The target was a CarboxypepD_reg-like domain-containing protein from Bacteroidota, possibly a single domain of it.

Target sequence: MWEISMDIIDLSKKSISGKIFNSKTKEPLINAKLTLSVEQNGSTKKIALISNENGIYQAELNGKLKKIEVEYIAYRNLKIDVEKL

Starting antibody Fv, with heavy (H:) and light (L:) chains numbered sequentially and target residues left unprefixed: VH: DVQLQESGPSLVKPSQTLSLTCSVTGDSISRKDWSWIRKFPGNRLEYMGYVNILGQTFYNPSLKSRISITRDTSKNQYYLDLNSVTTEDTATYYCANGSLSYWGQGTLVTVSA VL: DIVLTQSPATLSVTPGNSVSLSCRASQSVLSELHWYQQKSHESPRLLIKYATTLDSGIPSRFSGSGSGTDFTLSINSVETEDFGMYFCQQVYKLFTTFGGGTKLEIK

The two are predicted to dock like this:
């Protein structure tokens, strides 16, 4: 299985953006599925997004980002606990 | 062989909405990202935004809430609406795929009273 | 915003000679830079992806180099069909931006 790498290029209270790529080849991963877990008013909501044709992802946040999960076909899933960064 | 074709009016009055259609052949628009780009007089290119395979849209902040990109997968078309235009929106408008490797021929839209 | 500054604005060359076009980014974009050609009355044509990779069907006289902030498009032995505008594009951050262009014209 291939491994997913993720760069977080920008992170603020309002947004996150970065790049999804193959850990070994560094090629961008197109249409990689991201699921963001965001805490809003004491409950957790999930935001689904995908990387674009340059491997770039972007989302507006409406709360505190807790977790990021990234999936790509034939790759090991990536899970990031944002509090442990 | 993907082909893109822009269509719409060539003249729009100030304060109106500029509306363009991109017709795509050779691929299903539901499977790729689709972009709008414009070129101003003087050869400056501006990336306007795109729609992804989930139908989510991403707009250039310079256009803020004036821009809307939508699609109709049954017609294999996607659309640009640019509200409240001024003469500064006069440009050649291009549709393109997400990686900008396939472009339409471009359509000149003049904003004039 | 990542600003891409292309120089020179106009480059006059006799066919058969070689040229280099510069694109400088206001911050590092790693290798996330593309090059396009646009001839009069045509749409842009992708030439180079990710600083150095020729797109399918692009003649080998075109090449790209550089990383970080400084990038070069080289045309070895310019042909008459090469005259037109050349644009760089950064694909490092959303939203992507373009340089102001270099016009390649016959001397």
């Amino acid at each position: 299985m291939w491994e997913i790498s993720m760069d977080i290029i920008d992170l603020s209270k309002k947004s996150i953006s970065g790049k999804i790529f193959n850990s070994k080849t560094k090629e961008p991963l197109i249409n990689a599925k991201l699921t963001l877990s965001v805490e809003q008013n004491g409950s957790t909501k999930k935001i689904a997004l995908i990387s674009n044709e340059n491997g770039i992802y972007q989302a507006e946040l409406n709360g505190k980002l807790k977790k990021i999960e990234v999936e790509y076909i034939a790759y090991r899933n990536l899970k990031i606990d944002v509090e442990k960064l | 062989d993907v082909q893109l074709q822009e269509s719409g009016p060539s003249l729009v009055k100030p304060s109106q909405t500029l509306s363009l259609t991109c017709s795509v052949t050779g691929d299903s628009i539901s499977r790729k990202d689709w972009s709008w780009i414009r070129k101003f007089p003087g050869n400056r290119l501006e990336y306007m935004g795109y729609v992804n395979i989930l139908g989510q849209t991403f707009y250039n902040p310079s256009l803020k809430s004036r821009i809307s990109i939508t699609r109709d997968t049954s017609k294999n078309q996607y659309y640009l609406d640019l509200n409240s235009v001024t003469t500064e929106d006069t440009a050649t408008y291009y549709c393109a795929n997400g990686s900008l490797s396939y472009w339409g021929q471009g359509t000149l839209v003049t904003v004039s009273a | 915003d990542i600003v891409l500054t292309q120089s020179p604005a106009t480059l006059s060359v006799t066919p058969g000679n070689s040229v280099s076009l510069s694109c400088r980014a206001s911050q590092s974009v790693l290798s996330e830079l593309h090059w396009y050609q646009q001839k009069s009355h045509e749409s842009p044509r992708l030439l180079i992806k990710y600083a150095t990779t020729l797109d399918s069907g692009i003649p080998s006289r075109f090449s790209g180099s550089g990383s970080g902030t400084d990038f070069t498009l080289s045309i070895n032995s310019v042909e008459t069909e090469d005259f037109g505008m050349y644009f760089c594009q950064q694909v490092y951050k959303l939203f992507t931006t373009f340089g102001g262009g270099t016009k390649l014209e016959i001397k």

All structures and effects described here were computed by prediction, and real binding may differ.

The first variant swapped H:asparagine 52 to leucine in CDR-H2, where the asparagine lay against Ile50 on a target strand. Once this swap was made, the binder was predicted to grip far more loosely than the starting design. No reliable pose emerged. Leucine might seem a natural partner for isoleucine, but the loop may have needed the smaller, polar side chain.

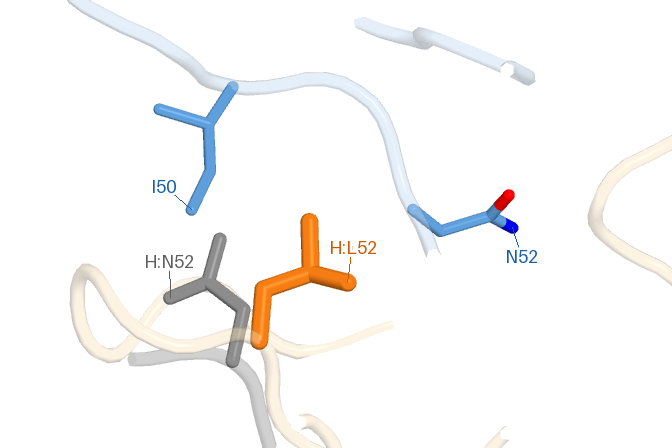
H:Asn52 to leucine near Ile50 and Asn52, laid onto the earlier pose, with the old side chain gray, the new one orange and target residues blue. Dashes in these pictures mark polar contacts in a single prediction; the discussion ignores those that don't recur across predictions.

The next variant changed L:valine 91 to asparagine in CDR-L3, where the valine rested against Asn54 in a target loop. With this swap applied, predicted binding went down. The asparagine hydrogen-bonded to Asn54 and, through its backbone, to Lys19, but L:Tyr50 lost its own bond to Asn54. The added bonds may not have repaid the cost of burying a polar group.

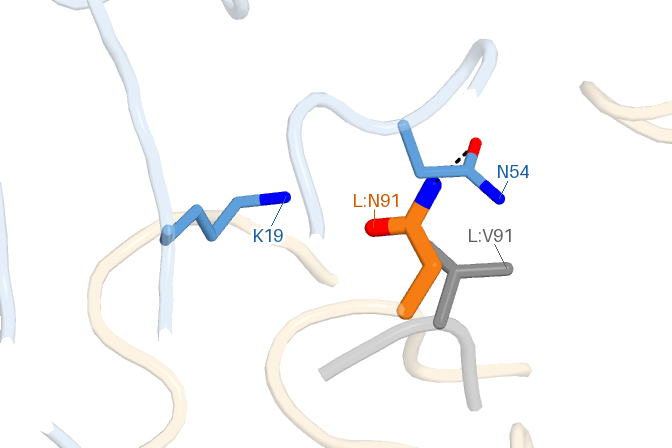
L:Val91 to asparagine, with Lys19 and Asn54.

Also in CDR-L3, L:leucine 94 to alanine shortened a side chain that touched Ile56 and Gln58. For this variant, modelled binding improved, and it became the best design so far. Alanine kept only the Gln58 contact, but H:Phe58 now met Gln58 too, H:Tyr50 hydrogen-bonded to Asn52, and L:Lys93 settled against Asp10. Removing bulk probably let these neighbors approach the target.

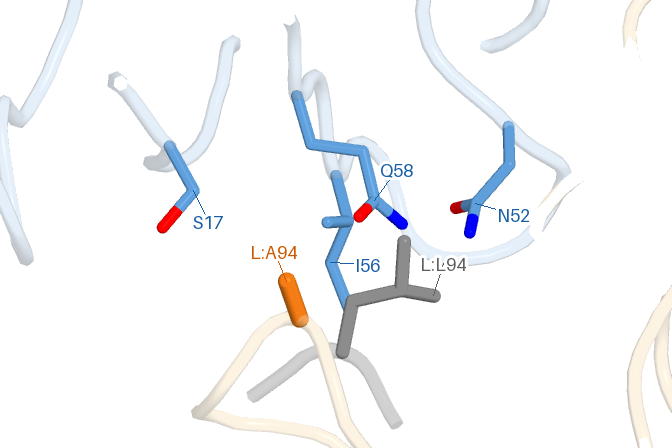
L:Leu94 to alanine, with Ser17, Asn52, Ile56 and Gln58.

On that background, H:isoleucine 53 to valine was paired with L:tyrosine 50 to asparagine. The isoleucine touched Asn31 and Ile50, while the CDR-L2 tyrosine leaned on Pro28 and hydrogen-bonded to Asn54. Where both swaps were made, computed affinity slipped. Valine reached only Ile50, and the asparagine made no lasting contact. Both side chains were shorter, so lost reach at either could have been responsible.

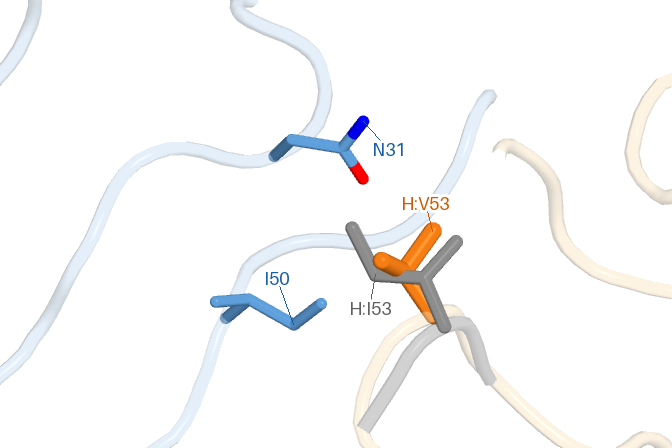
H:Ile53 to valine, with Asn31 and Ile50.

In CDR-L1, L:glutamate 32 to phenylalanine replaced a salt-bridge partner of Lys19. Here the swap lowered predicted binding sharply. The ring still lay against Lys19, but H:Ser99 and L:Lys93 sat less snugly against Glu53 and Asp10. Nonpolar contact with the lysine was apparently a poor substitute for pairing with its charge.

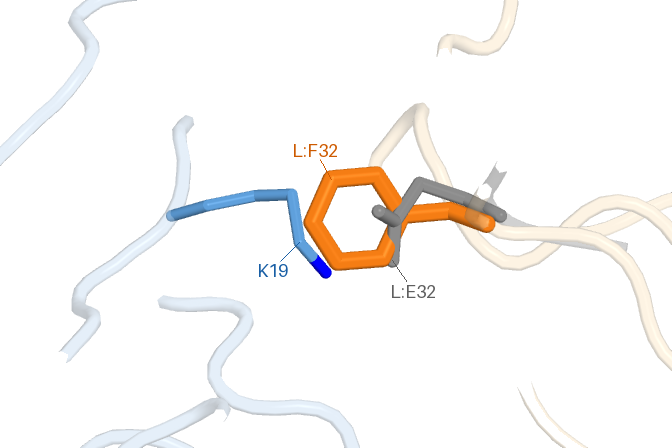
L:Glu32 to phenylalanine, with Lys19.

Next came H:aspartate 33 to tyrosine with H:isoleucine 53 to glutamine. The CDR-H1 aspartate sat near the like-charged Glu53, and the isoleucine touched Asn31 and Ile50. Once both swaps were made, the binder was expected to grip more tightly, and this became the best design so far, with L:Ala94 retained.

The tyrosine lay along Ile50, Ser51 and Asn52 and hydrogen-bonded to the Ile50 backbone. The glutamine bonded to Asn31 while still touching Ile50. H:Leu54 gained contact with Ala48 and Leu49, although H:Tyr50 left Asn52 and H:Asn52 left Ile50. Relief of charge repulsion, better strand coverage and the new bonds could all have helped, and neither swap was tested alone.

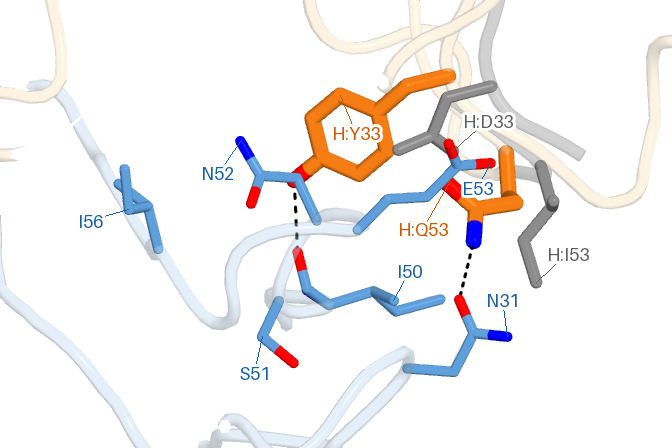
H:Asp33 to tyrosine and H:Ile53 to glutamine, with Asn31, Ile50, Ser51, Asn52, Glu53 and Ile56.

From this design, H:glutamine 56 to asparagine was combined with L:histidine 34 to aspartate. The glutamine hydrogen-bonded to the Ala48 backbone, and the histidine to Asn54. With these applied, predicted binding went down steeply. The complex could not be placed with confidence. The shorter amide may have fallen short of the strand, or the new charge may have been unwelcome near Glu53 and Asn54.

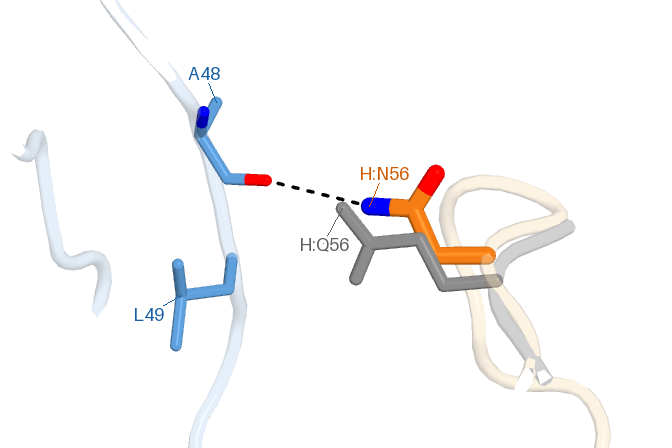
H:Gln56 to asparagine, with Ala48 and Leu49.

Another variant joined H:asparagine 97 to glutamine with L:glutamate 32 to proline. The CDR-H3 asparagine only grazed Glu53, whereas the glutamate paired with Lys19. For this variant, modelled binding deteriorated greatly. No dependable pose was found. Proline, like phenylalanine earlier, removed the charge, and it might also have distorted the loop, though the glutamine could have contributed.

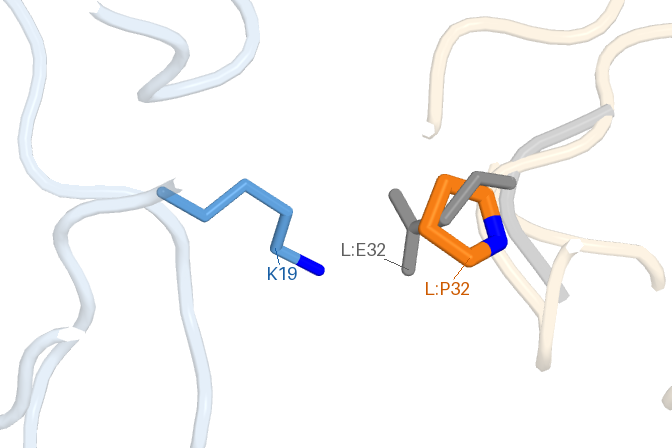
L:Glu32 to proline, with Lys19.

H:asparagine 97 to serine was then tried with L:tyrosine 50 to asparagine, altering a faint contact with Glu53 and a hydrogen bond to Asn54. Where these swaps were made, computed affinity fell a long way. Neither new residue held a consistent contact, and H:Leu54 left Ala48 while H:Asn52 returned to Ile50. Losing the tyrosine's reach was a plausible cause, but it was never isolated.

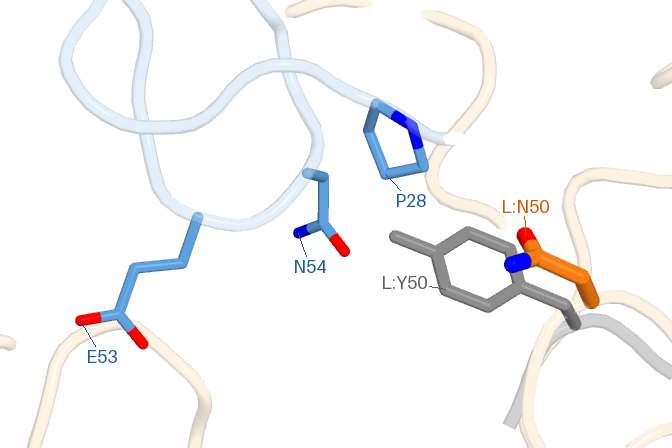
L:Tyr50 to asparagine, with Pro28, Glu53 and Asn54.

In CDR-H1, H:lysine 32 to glutamine neutralized a residue that only brushed Glu53. Here the swap lowered predicted binding by a large margin. The glutamine had no stable contact, and so small a change in contacts did not explain the result. Longer-range attraction between the lysine and the acidic target may have mattered.

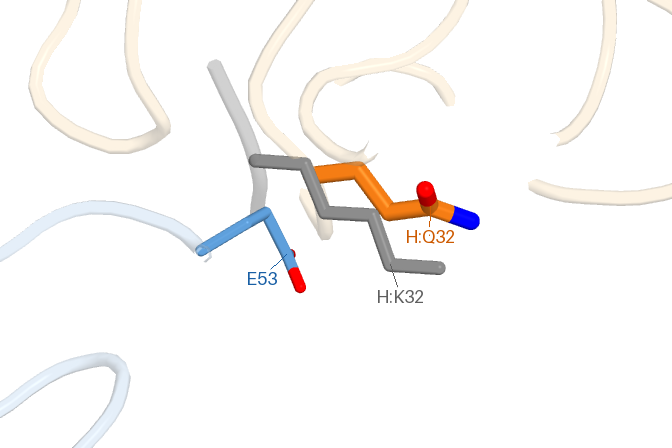
H:Lys32 to glutamine, with Glu53.

H:glutamine 53 to lysine put a charge on the residue that bonded to Asn31 and touched Ile50. Once it was made, the binder was predicted to hold far more loosely than the best design so far. Lysine touched both residues without the hydrogen bond. H:Tyr33 traded its Ile50 backbone bond for bonds to Asn31 and the Ser51 backbone, and H:Leu54 lost Ala48 and Leu49. The long, charged side chain seemed to unsettle the fit along the strand.

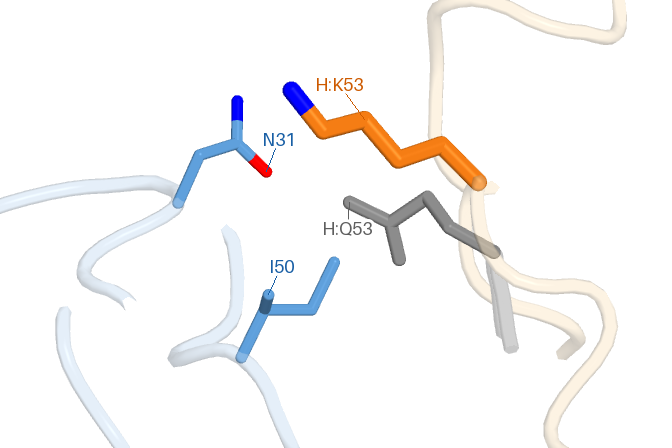
H:Gln53 to lysine, with Asn31 and Ile50.

L:valine 91 to threonine added a hydroxyl to the side chain resting against Asn54, with little change in shape. With this swap applied, expected binding went down drastically. The prediction settled on no trustworthy pose. Together with the earlier asparagine, this suggested that the position preferred a nonpolar side chain, even beside a polar target residue.

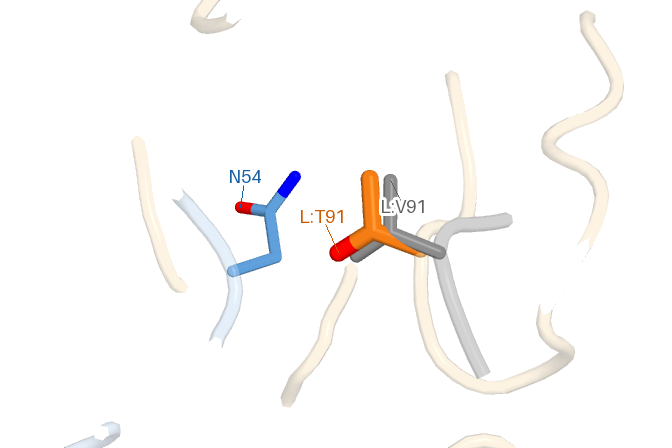
L:Val91 to threonine, with Asn54.

H:tyrosine 33 to threonine was paired with L:tyrosine 50 to histidine. The former tyrosine covered Ile50 through Asn52, and the latter bonded to Asn54. For this variant, modelled binding deteriorated. The pose shifted, leaving threonine just within reach of Glu53 and histidine against Pro28. The L:Val91 backbone gained a bond to Lys19, but both tyrosine hydrogen bonds were gone, and either loss could have counted.

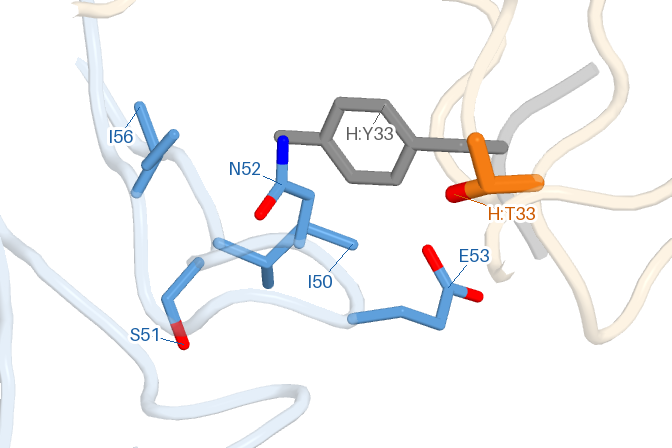
H:Tyr33 to threonine, with Ile50, Ser51, Asn52, Glu53 and Ile56.

In CDR-H2, H:tyrosine 50 to leucine replaced a ring that now made only glancing contact with Gln58. Where this swap was made, computed affinity dropped severely. No convincing pose remained. The old target contact was too slight to explain this, so the ring may have been supporting the binder's own loops.

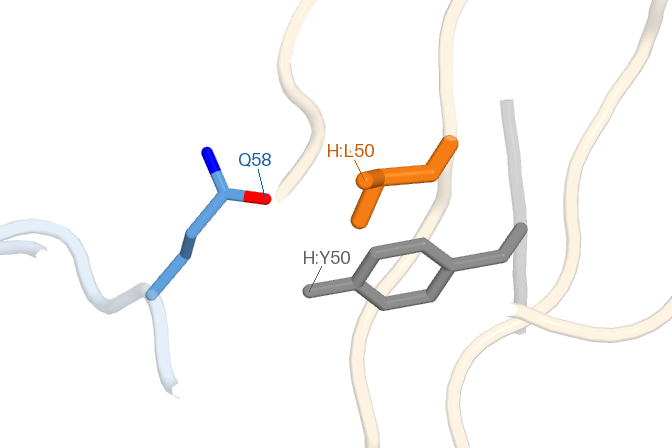
H:Tyr50 to leucine, with Gln58.

H:tyrosine 33 to serine, made alone, removed the ring that lay along Ile50, Ser51 and Asn52 and bonded to the Ile50 backbone. Here the swap lowered predicted binding. The binder took a different pose, with the serine hydrogen-bonding to the Ile8 backbone through both its side chain and its main chain. Since threonine had also come with a moved pose, the tyrosine probably helped anchor the binder on the strand.

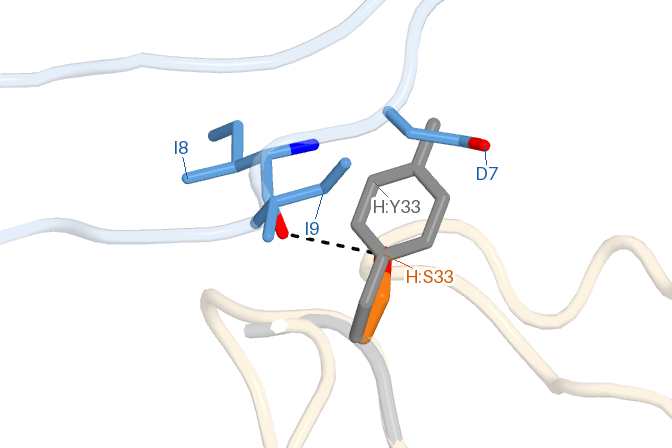
H:Tyr33 to serine, with Asp7, Ile8 and Ile9, the old binder laid onto the new pose.

H:glycine 98 to asparagine was combined with L:lysine 93 to aspartate. The CDR-H3 glycine skimmed Glu53, while the CDR-L3 lysine touched Ile9 and formed a salt bridge with Asp10. Once both swaps were made, the binder was expected to grip far more loosely. The asparagine hydrogen-bonded to Asn52 and, through its backbone, to Glu53, but the aspartate only brushed Ile56, and H:Phe58 left Gln58. Reversing the charge opposite Asp10 was a likely cause, though losing glycine's flexibility could also have hurt.

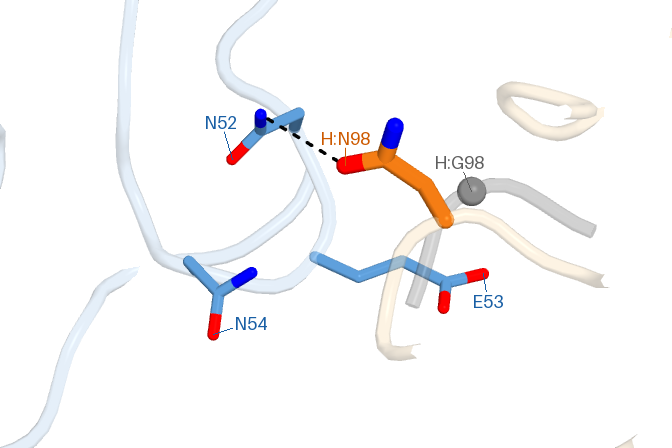
H:Gly98 to asparagine, with Asn52, Glu53 and Asn54.

The best design overall carried L:leucine 94 to alanine, H:aspartate 33 to tyrosine and H:isoleucine 53 to glutamine. It was predicted to bind far better than the starting design, with moderate confidence in its interface.

Final sequence: VH: DVQLQESGPSLVKPSQTLSLTCSVTGDSISRKYWSWIRKFPGNRLEYMGYVNQLGQTFYNPSLKSRISITRDTSKNQYYLDLNSVTTEDTATYYCANGSLSYWGQGTLVTVSA VL: DIVLTQSPATLSVTPGNSVSLSCRASQSVLSELHWYQQKSHESPRLLIKYATTLDSGIPSRFSGSGSGTDFTLSINSVETEDFGMYFCQQVYKAFTTFGGGTKLEIK

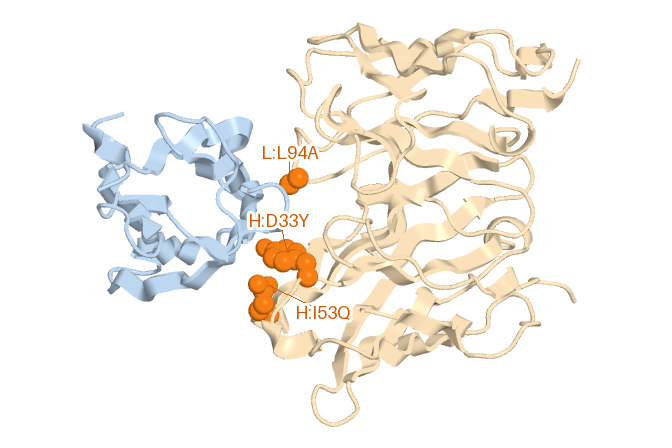
The whole final complex, with the target pale blue, the binder pale orange and side chains that differ from the start as orange spheres.

Against this target, the predictions favored covering the Ala48 to Asn52 strand with a tyrosine at H:33, a neutral amide at H:53 for Asn31, and the existing H:Leu54 and H:Gln56. The Glu53 and Asn54 loop was held by hydrogen bonds from H:Ser99, L:His34 and L:Tyr50, beside a nonpolar L:Val91. Charges were matched, with L:Glu32 opposite Lys19, L:Lys93 opposite Asp10 and the framework's H:Lys64 opposite Glu60. L:Tyr92 covered Ile9, and a small side chain at L:94 appeared to leave room for H:Phe58 at Gln58.

The predictions disfavored removing the charge facing Lys19, making L:91 polar, putting lysine at H:53 or shrinking H:Tyr33. Paired swaps gave weaker grounds for keeping L:Tyr50 and L:Lys93. The predictions also favored leaving H:Lys32, H:Tyr50 and H:Asn52 alone, although they made little direct contact in the final complex.